Biochemist: The target is the S-adenosylmethionine decarboxylase proenzyme from Rhodobacterales, and the binder is a nanobody, numbered sequentially along its chain.

Target: MTQFDPQIALGQHVIADFCGADHLVDPIPAKAIFAQAAKAAGAELLEIKLHDFGDRAGFTGVALLAESHISVHTWPEHAYAAIDIFMCGDCDPMRSLDVLRAYFTPAEEKLQILSRGFVMPPVLKA

Starting nanobody: QVKLEESGGGLVQAGGSLRLSCAASGSTDSIASAGWFRQAPGKEREFVADIIFGFDFTYYADSVKGRFTIYRDNYKNTVYLQMNSLKPEDTAVYYCNAFDDDDTKDYWGQGTQVTVSS

In silico complex, binder last:
């Protein structure tokens, strides 16, 4: 069996469902939370865009990072937040998830962790 | 422009306490949060604690939870880190960080050395 590392991937994508969550209406504190989530993971923050749907309907937002992105979309009427953290390089998206979990305080969560951007290992000559 | 100045570092024996201060000056009206990071020799900078202004949301790294407390004094534009039950592994340069949400920009202090002897 030739030796290569088939687990070489460019990034990790954490998809989180936060159920029974709080802080789903006001987008203003979320901006600082995104910044801290990026830094906790070792990522460089480039830009944050948040949109408040008004009338306590929740918000959606994205933090653009040199290493990719963090996004959140909230449904206060369902006590739910959809969270998406994709990072490449030496970043650890689980540190961002820890920050978001502490802020949104979900009663339950479901996680999917995907490796993305598989690169072919070097061709080995026999 | 925001300027951050840390103080309160020093040498302390294990089990002891220190309080770090981070004073902010300049255009501080849109600073939304402040916190602390640390960097031990040969290690990457790591998150320690953060406080979001407005509703006093705090978040701590697991390694310091229960021993360190972050808080602010709005009147003095100052954020503090109370460090109790210090351990040799807490030895590091501690950096203050502040996030300006108008510019989406982070500001960093120069760092203050904390050395915990066994």
């Amino acid at each position: 069996m030739t030796q290569f590392d088939p687990q070489i991937a460019l990034g990790q994508h954490v998809i989180a469902d936060f159920c029974g969550a709080d802080h789903l209406v006001d987008p203003i504190p979320a901006k600082a939370i995104f910044a801290q989530a990026a830094k906790a993971a070792g990522a460089e923050l480039l830009e944050i865009k948040l949109h408040d749907f008004g009338d306590r309907a929740g918000f959606t937002g994205v933090a653009l990072l040199a290493e990719s992105h963090i996004s959140v979309h909230t449904w206060p009427e369902h006590a739910y937040a959809a969270i998406d953290i994709f990072m490449c390089g030496d970043c650890d998206p689980m540190r961002s998830l820890d920050v978001l979990r502490a802020y949104f305080t979900p009663a339950e969560e479901k996680l999917q962790i995907l490796s993305r951007g598989f690169v072919m290992p070097p061709v080995l000559k026999a | 422009q925001v300027k951050l100045e840390e103080s309160g570092g020093g040498l302390v024996q294990a089990g002891g306490s220190l309080r770090l201060s981070c004073a902010a000056s300049g255009s501080t009206d849109s600073i939304a949060s402040a916190g602390w990071f640390r960097q031990a020799p040969g290690k990457e900078r790591e998150f320690v604690a953060d406080i979001i202004f407005g509703f006093d949301f705090t978040y701590y790294a697991d390694s310091v939870k229960g021993r360190f407390t972050i808080y602010r004094d709005n009147y003095k534009n100052t954020v503090y880190l109370q460090m109790n039950s210090l351990k040799p592994e807490d030895t590091a340069v501690y950096y203050c960080n502040a996030f300006d949400d108008d510019d989406t920009k982070d500001y960093w202090g120069q760092g203050t050395q904390v050395t915990v002897s066994s």

Where is the site?

Structural biologist: It covers the target's helices around P29 to A40 and R95 to Y103, plus L45 to I48, which are mostly strand. All structures and binding effects here are computed, not measured.

Biochemist: Start with nanobody mutant S33E/Y59I/T104R. S33 in CDR1 grazes target A32, Y59 in CDR2 rests on target D98 and V99, and T104 in CDR3 meets target L45, E47 and I48. How does predicted binding change?

Structural biologist: It erodes sharply in the prediction. No reliable pose emerges, so we cannot single out a mutation.

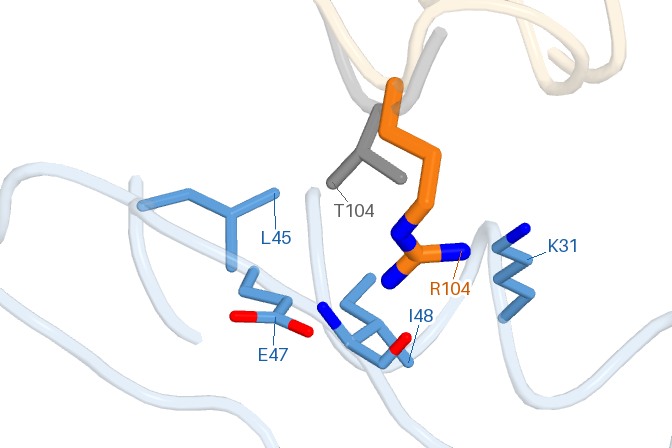
T104R (old side chain gray, new orange) is overlaid on the earlier pose beside target K31, L45, E47 and I48 (blue). These views use one predicted model apiece and draw its polar contacts as dashes; only those that persist from model to model count as bonds in the text.

Biochemist: Is A32V/Y59K expected to engage more strongly? The nanobody's A32 brushes the target's A32, and Y59 covers target D98 and V99.

Structural biologist: No, far less strongly, by prediction. The pose is uncertain, and offering lysine to the acidic D98 brings no evident benefit.

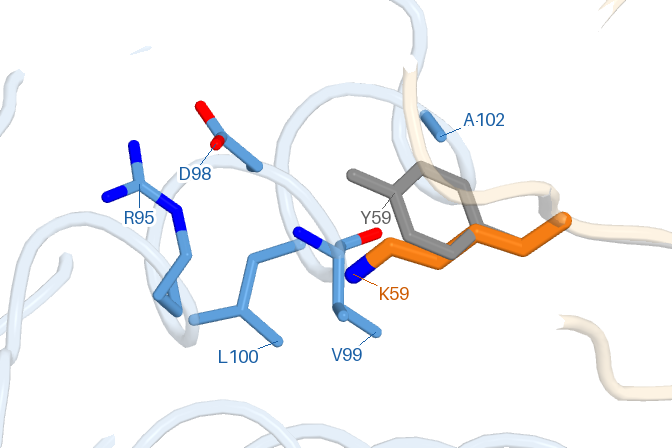
Y59K is overlaid on the earlier pose near target R95, D98 and V99.

Biochemist: Is Y59F/N97W an upgrade or a downgrade? It alters that same tyrosine and CDR3's N97, which hydrogen-bonds to target K39.

Structural biologist: A large predicted downgrade, without a trustworthy pose. Losing the hydroxyl or replacing a small amide with a bulky ring could each be responsible.

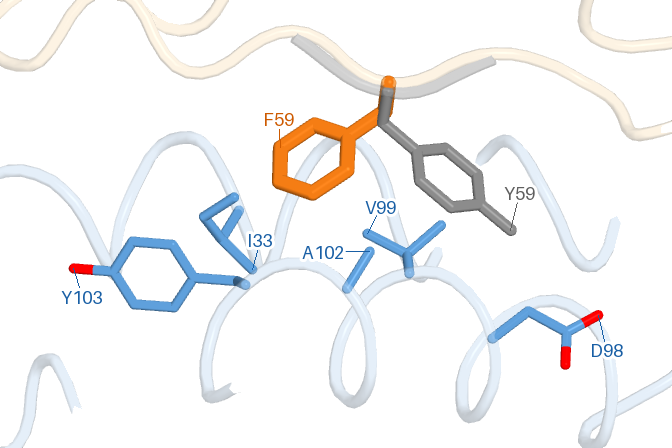
Y59F is overlaid on the earlier pose near target D98, V99 and Y103.

Biochemist: D50 in CDR2 hydrogen-bonds to target Q36. Briefly, what does D50W do?

Structural biologist: It weakens predicted binding. Tryptophan reaches target I33 and Q36, but the hydrogen bond goes, and framework F47 leaves target A40. Extra bulk seems a poor substitute for that polar pairing.

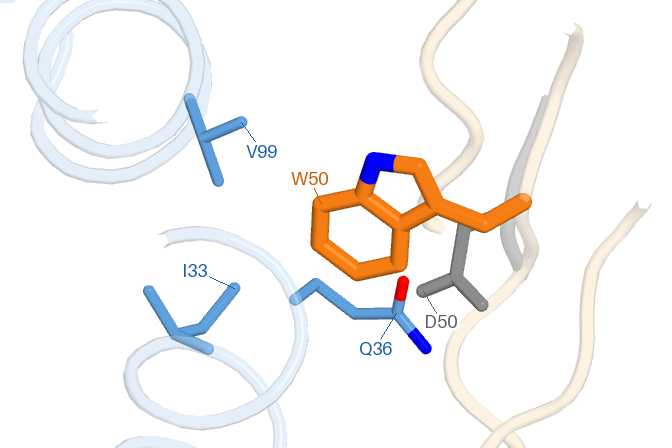
D50W is shown with target I33, Q36 and V99.

Biochemist: T58 in CDR2 has no steady target contact. Will T58P strengthen predicted binding?

Structural biologist: Yes, in the model, and it becomes the running best. Proline makes no steady contact either, but D50 gains a backbone hydrogen bond to target Q36, and Y59 now leans on Q36 too. Proline may stiffen the backbone and so position its neighbors.

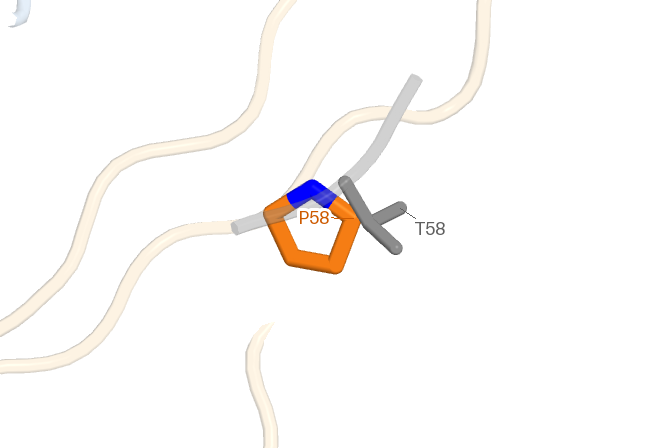
T58P is shown with no target residue close enough to draw.

Biochemist: Is T104R alone on that background a step up or down? The threonine lies against target L45, E47 and I48.

Structural biologist: A big step down computationally, with no dependable pose. Despite the acidic E47, a long, charged side chain probably fits badly against the leucine and isoleucine.

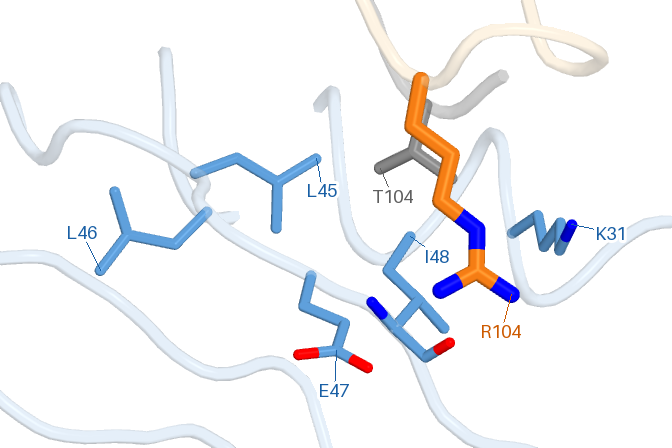
T104R is overlaid on the earlier pose near target K31, L45, E47 and I48.

Biochemist: D101 in CDR3 touches target K31 and makes a backbone hydrogen bond to it. How does D101E affect computed binding?

Structural biologist: It boosts predicted binding and joins T58P in the running best. The contacts are unchanged, so they don't explain the gain. The longer acid might sit more comfortably near the lysine.

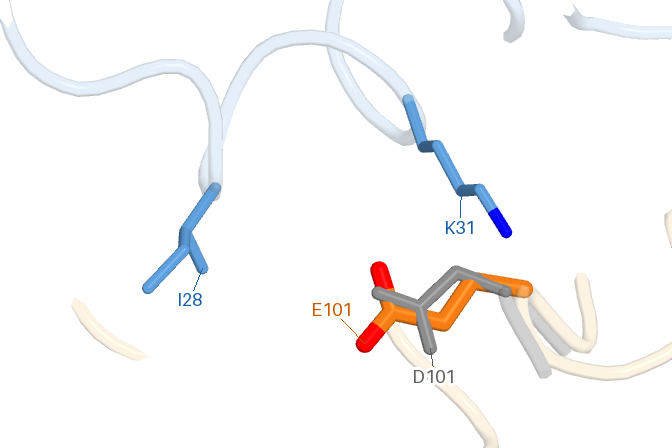
D101E is shown with target I28 and K31.

Biochemist: Is D50T/F57S predicted to hold more tightly? D50 bonds to target Q36. So does F57 in CDR2, through a backbone hydrogen bond, while also contacting target I33, A102 and Y103.

Structural biologist: No, much more weakly, as modelled, and the placement is unreliable. Losing both the acid and a ring that spans two helices plausibly costs too much.

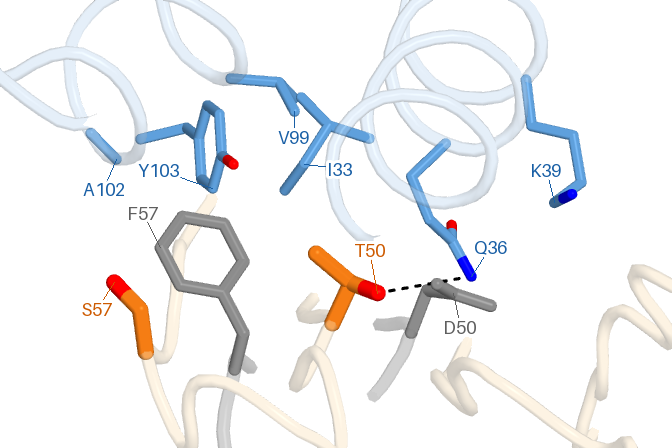
F57S and D50T are shown with target I33, Q36, A102 and Y103.

Biochemist: Is D50Y/F55Y/F57L an upgrade or a downgrade? Besides those two positions, it changes CDR2's F55, which sits against target P29, I33 and Y103.

Structural biologist: A steep predicted downgrade, with no convincing pose. Tyrosine at 50 may share tryptophan's problem, though the three mutations can't be separated.

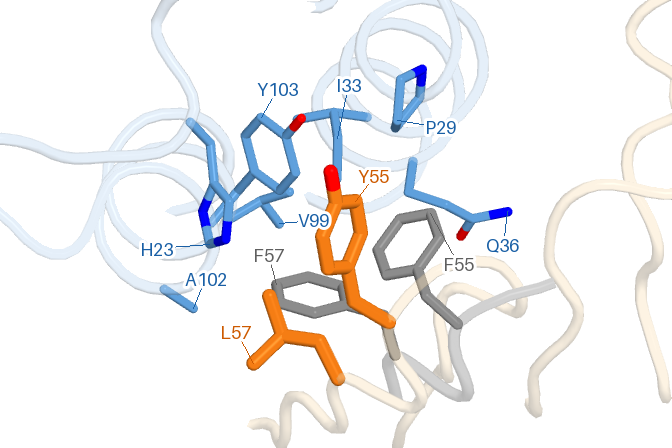
F57L and F55Y are shown with target P29, I33, Q36 and Y103.

Biochemist: F99 in CDR3 nestles against target A32, A35 and L45. What does F99R do?

Structural biologist: It badly erodes predicted binding, leaving the pose in doubt. That nonpolar patch presumably suits a phenyl ring much better than a charge.

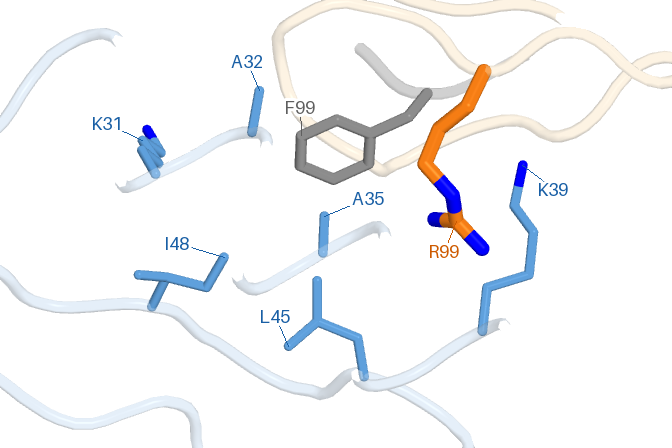
F99R is shown with target K31, A32, A35 and L45.

Biochemist: Is F57L/Y59M/N97S predicted to bind more strongly? F57 bridges the helices, N97 bonds to target K39, and Y59 now touches target Q36, A40 and V99 and hydrogen-bonds to D98.

Structural biologist: No, less strongly, the prediction says. Leucine keeps only target A102 and Y103, methionine loses A40 and the D98 bond, and serine hardly reaches K39. F55 also slips off target I33. The thinner interface probably explains the drop.

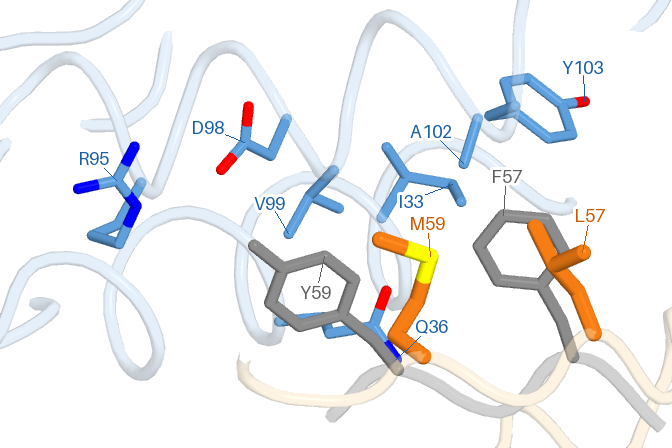
Y59M and F57L are shown with target I33, Q36, D98, V99 and Y103.

Biochemist: Is D50E/Y59N a gain or a loss? Both original residues touch target Q36, and Y59 extends to D98 and V99.

Structural biologist: A heavy predicted loss, with no credible pose. Keeping the charge at 50 isn't enough here; either the added length or the missing ring at 59 could matter.

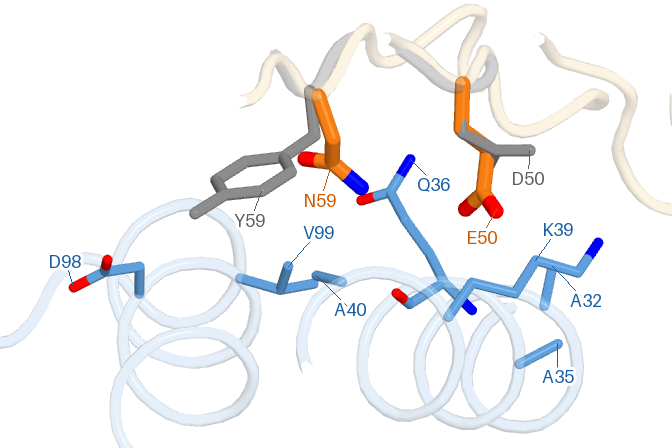
Y59N and D50E are overlaid on the earlier pose near target Q36, A40, D98 and V99.

Biochemist: P58 just skims target Q36, and E101 contacts target K31. How does P58R/E101D change things?

Structural biologist: Predicted binding falls sharply. Arginine finds no steady partner, aspartate keeps the K31 contacts, and F99 and T104 add their own to that lysine. But D50 and F57 lose their backbone hydrogen bonds to target Q36, consistent with proline organizing this stretch. Both earlier gains are undone together, so neither takes all the blame.

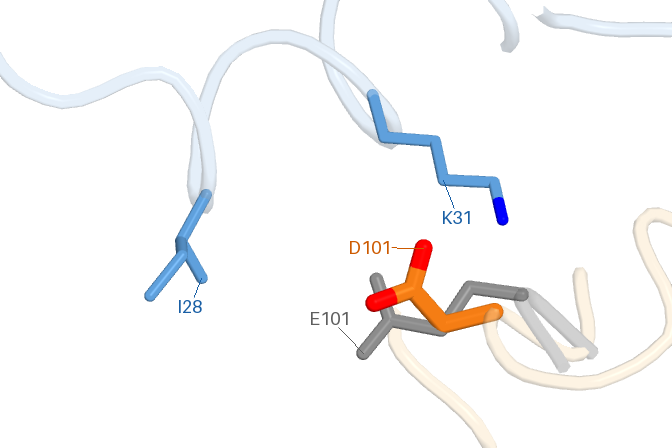
E101D is shown with target I28 and K31.

Biochemist: Is F57L/F99W expected to grip more strongly? F57 touches target I33, Q36, A102 and Y103, and F99 covers target A32, A35 and L45.

Structural biologist: No, far less strongly in the model. Leucine moves to target D98 and V99, and tryptophan to A35, Q36 and K39. D50 loses a hydrogen bond to target Q36, and T104 leaves target E47 and I48. The resized side chains seem to shift the whole binder.

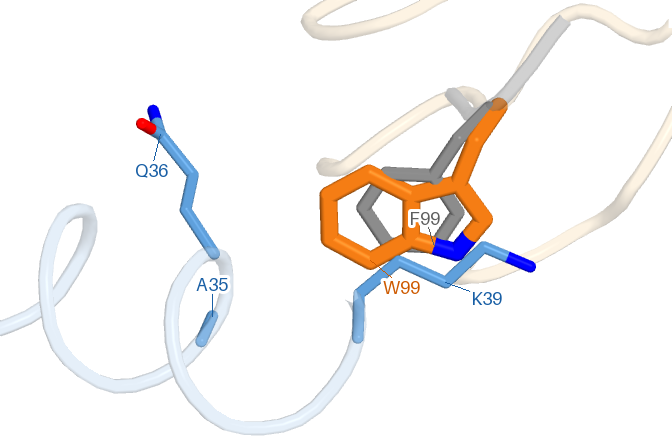
F99W is shown with target A35, Q36 and K39, the old binder overlaid on the new pose.

Biochemist: Is I52W/F57V/Y59E an upgrade or a downgrade? I52 in CDR2 lies on target A32, I33 and Q36, while F57 and Y59 reach from Q36 to the other helix.

Structural biologist: A major predicted downgrade, and the pose is unresolved. Crowding at 52, two lost rings and a new acid near target D98 are all possible causes.

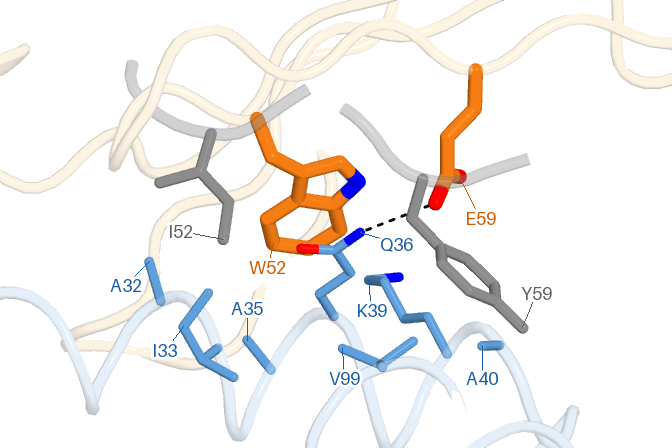
I52W and Y59E are shown with target A32, I33, Q36 and V99.

Biochemist: What does I52V/F55V do? I52 has those same contacts, and F55 touches target P29, I33 and Y103.

Structural biologist: It improves predicted binding, and both enter the running best. V52 keeps all three partners, while V55 retains only target P29. Fewer contacts don't explain a gain, though smaller side chains may ease crowding.

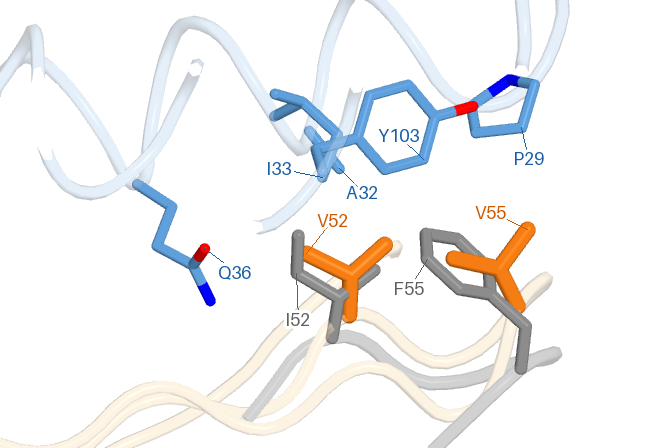
I52V and F55V are shown with target P29, A32, I33, Q36 and Y103.

Biochemist: Is D29F/G54S/T104V predicted to engage more strongly? D29 in CDR1 and G54 in CDR2 lack steady contacts, and T104 rests on target L45, E47 and I48.

Structural biologist: Yes, by prediction, making it the running best. F29 has no steady contact, S54 brushes target I28 and P29, and E101 loses its backbone hydrogen bond to target K31. V104 keeps threonine's partners, and swapping hydroxyl for methyl may suit that greasy patch, but its contribution isn't isolated.

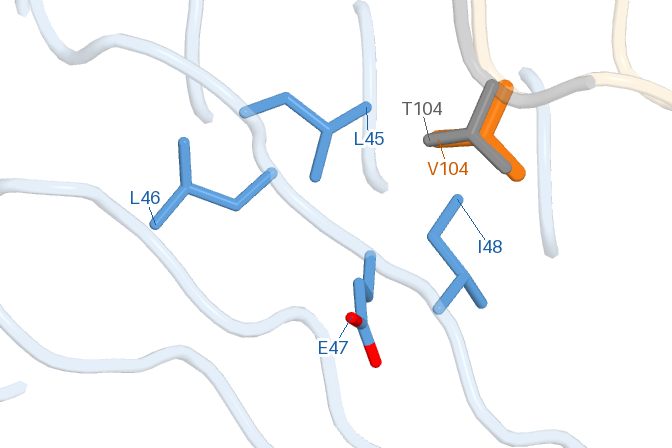
T104V is shown with target L45, L46, E47 and I48.

Biochemist: Which design is best overall?

Structural biologist: The one carrying D29F/I52V/G54S/F55V/T58P/D101E/T104V. It is predicted to bind far better than the start, with a confidently modelled interface.

Final nanobody: QVKLEESGGGLVQAGGSLRLSCAASGSTFSIASAGWFRQAPGKEREFVADIVFSVDFPYYADSVKGRFTIYRDNYKNTVYLQMNSLKPEDTAVYYCNAFDEDDVKDYWGQGTQVTVSS

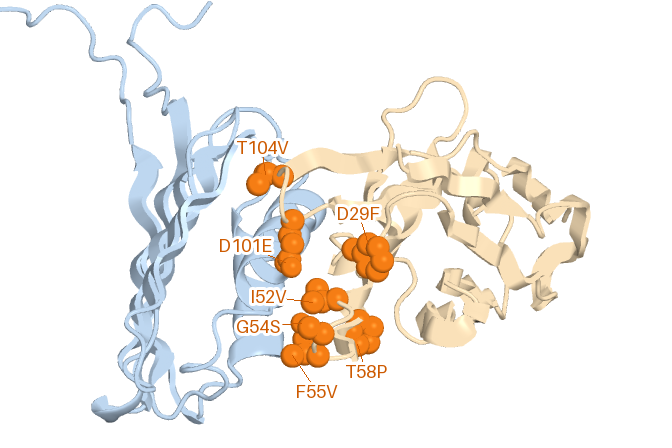
The final complex shows the target in pale blue, the binder in pale orange and the changed side chains as orange spheres.

Biochemist: So what does this target want from a binder?

Structural biologist: The predictions favor polar partners for its Q36 and K39: nanobody D50 for the glutamine, and N97 and the salt-bridging D106 for the lysine, which framework F37 and F47 also contact. They favor glutamate at 101 beside target K31, and proline at 58 supporting the Q36 contacts.

Around these, they favor F57 and Y59 spanning the two helices and F99 on target A32, A35 and L45, although 57 and 59 only ever changed alongside other positions. Compact valines are accommodated at 52, 55 and 104, with the credit shared among mutations. Avoid bulky rings at 50, arginine at 99 or 104, and combinations that strip the rings from 57 or 59.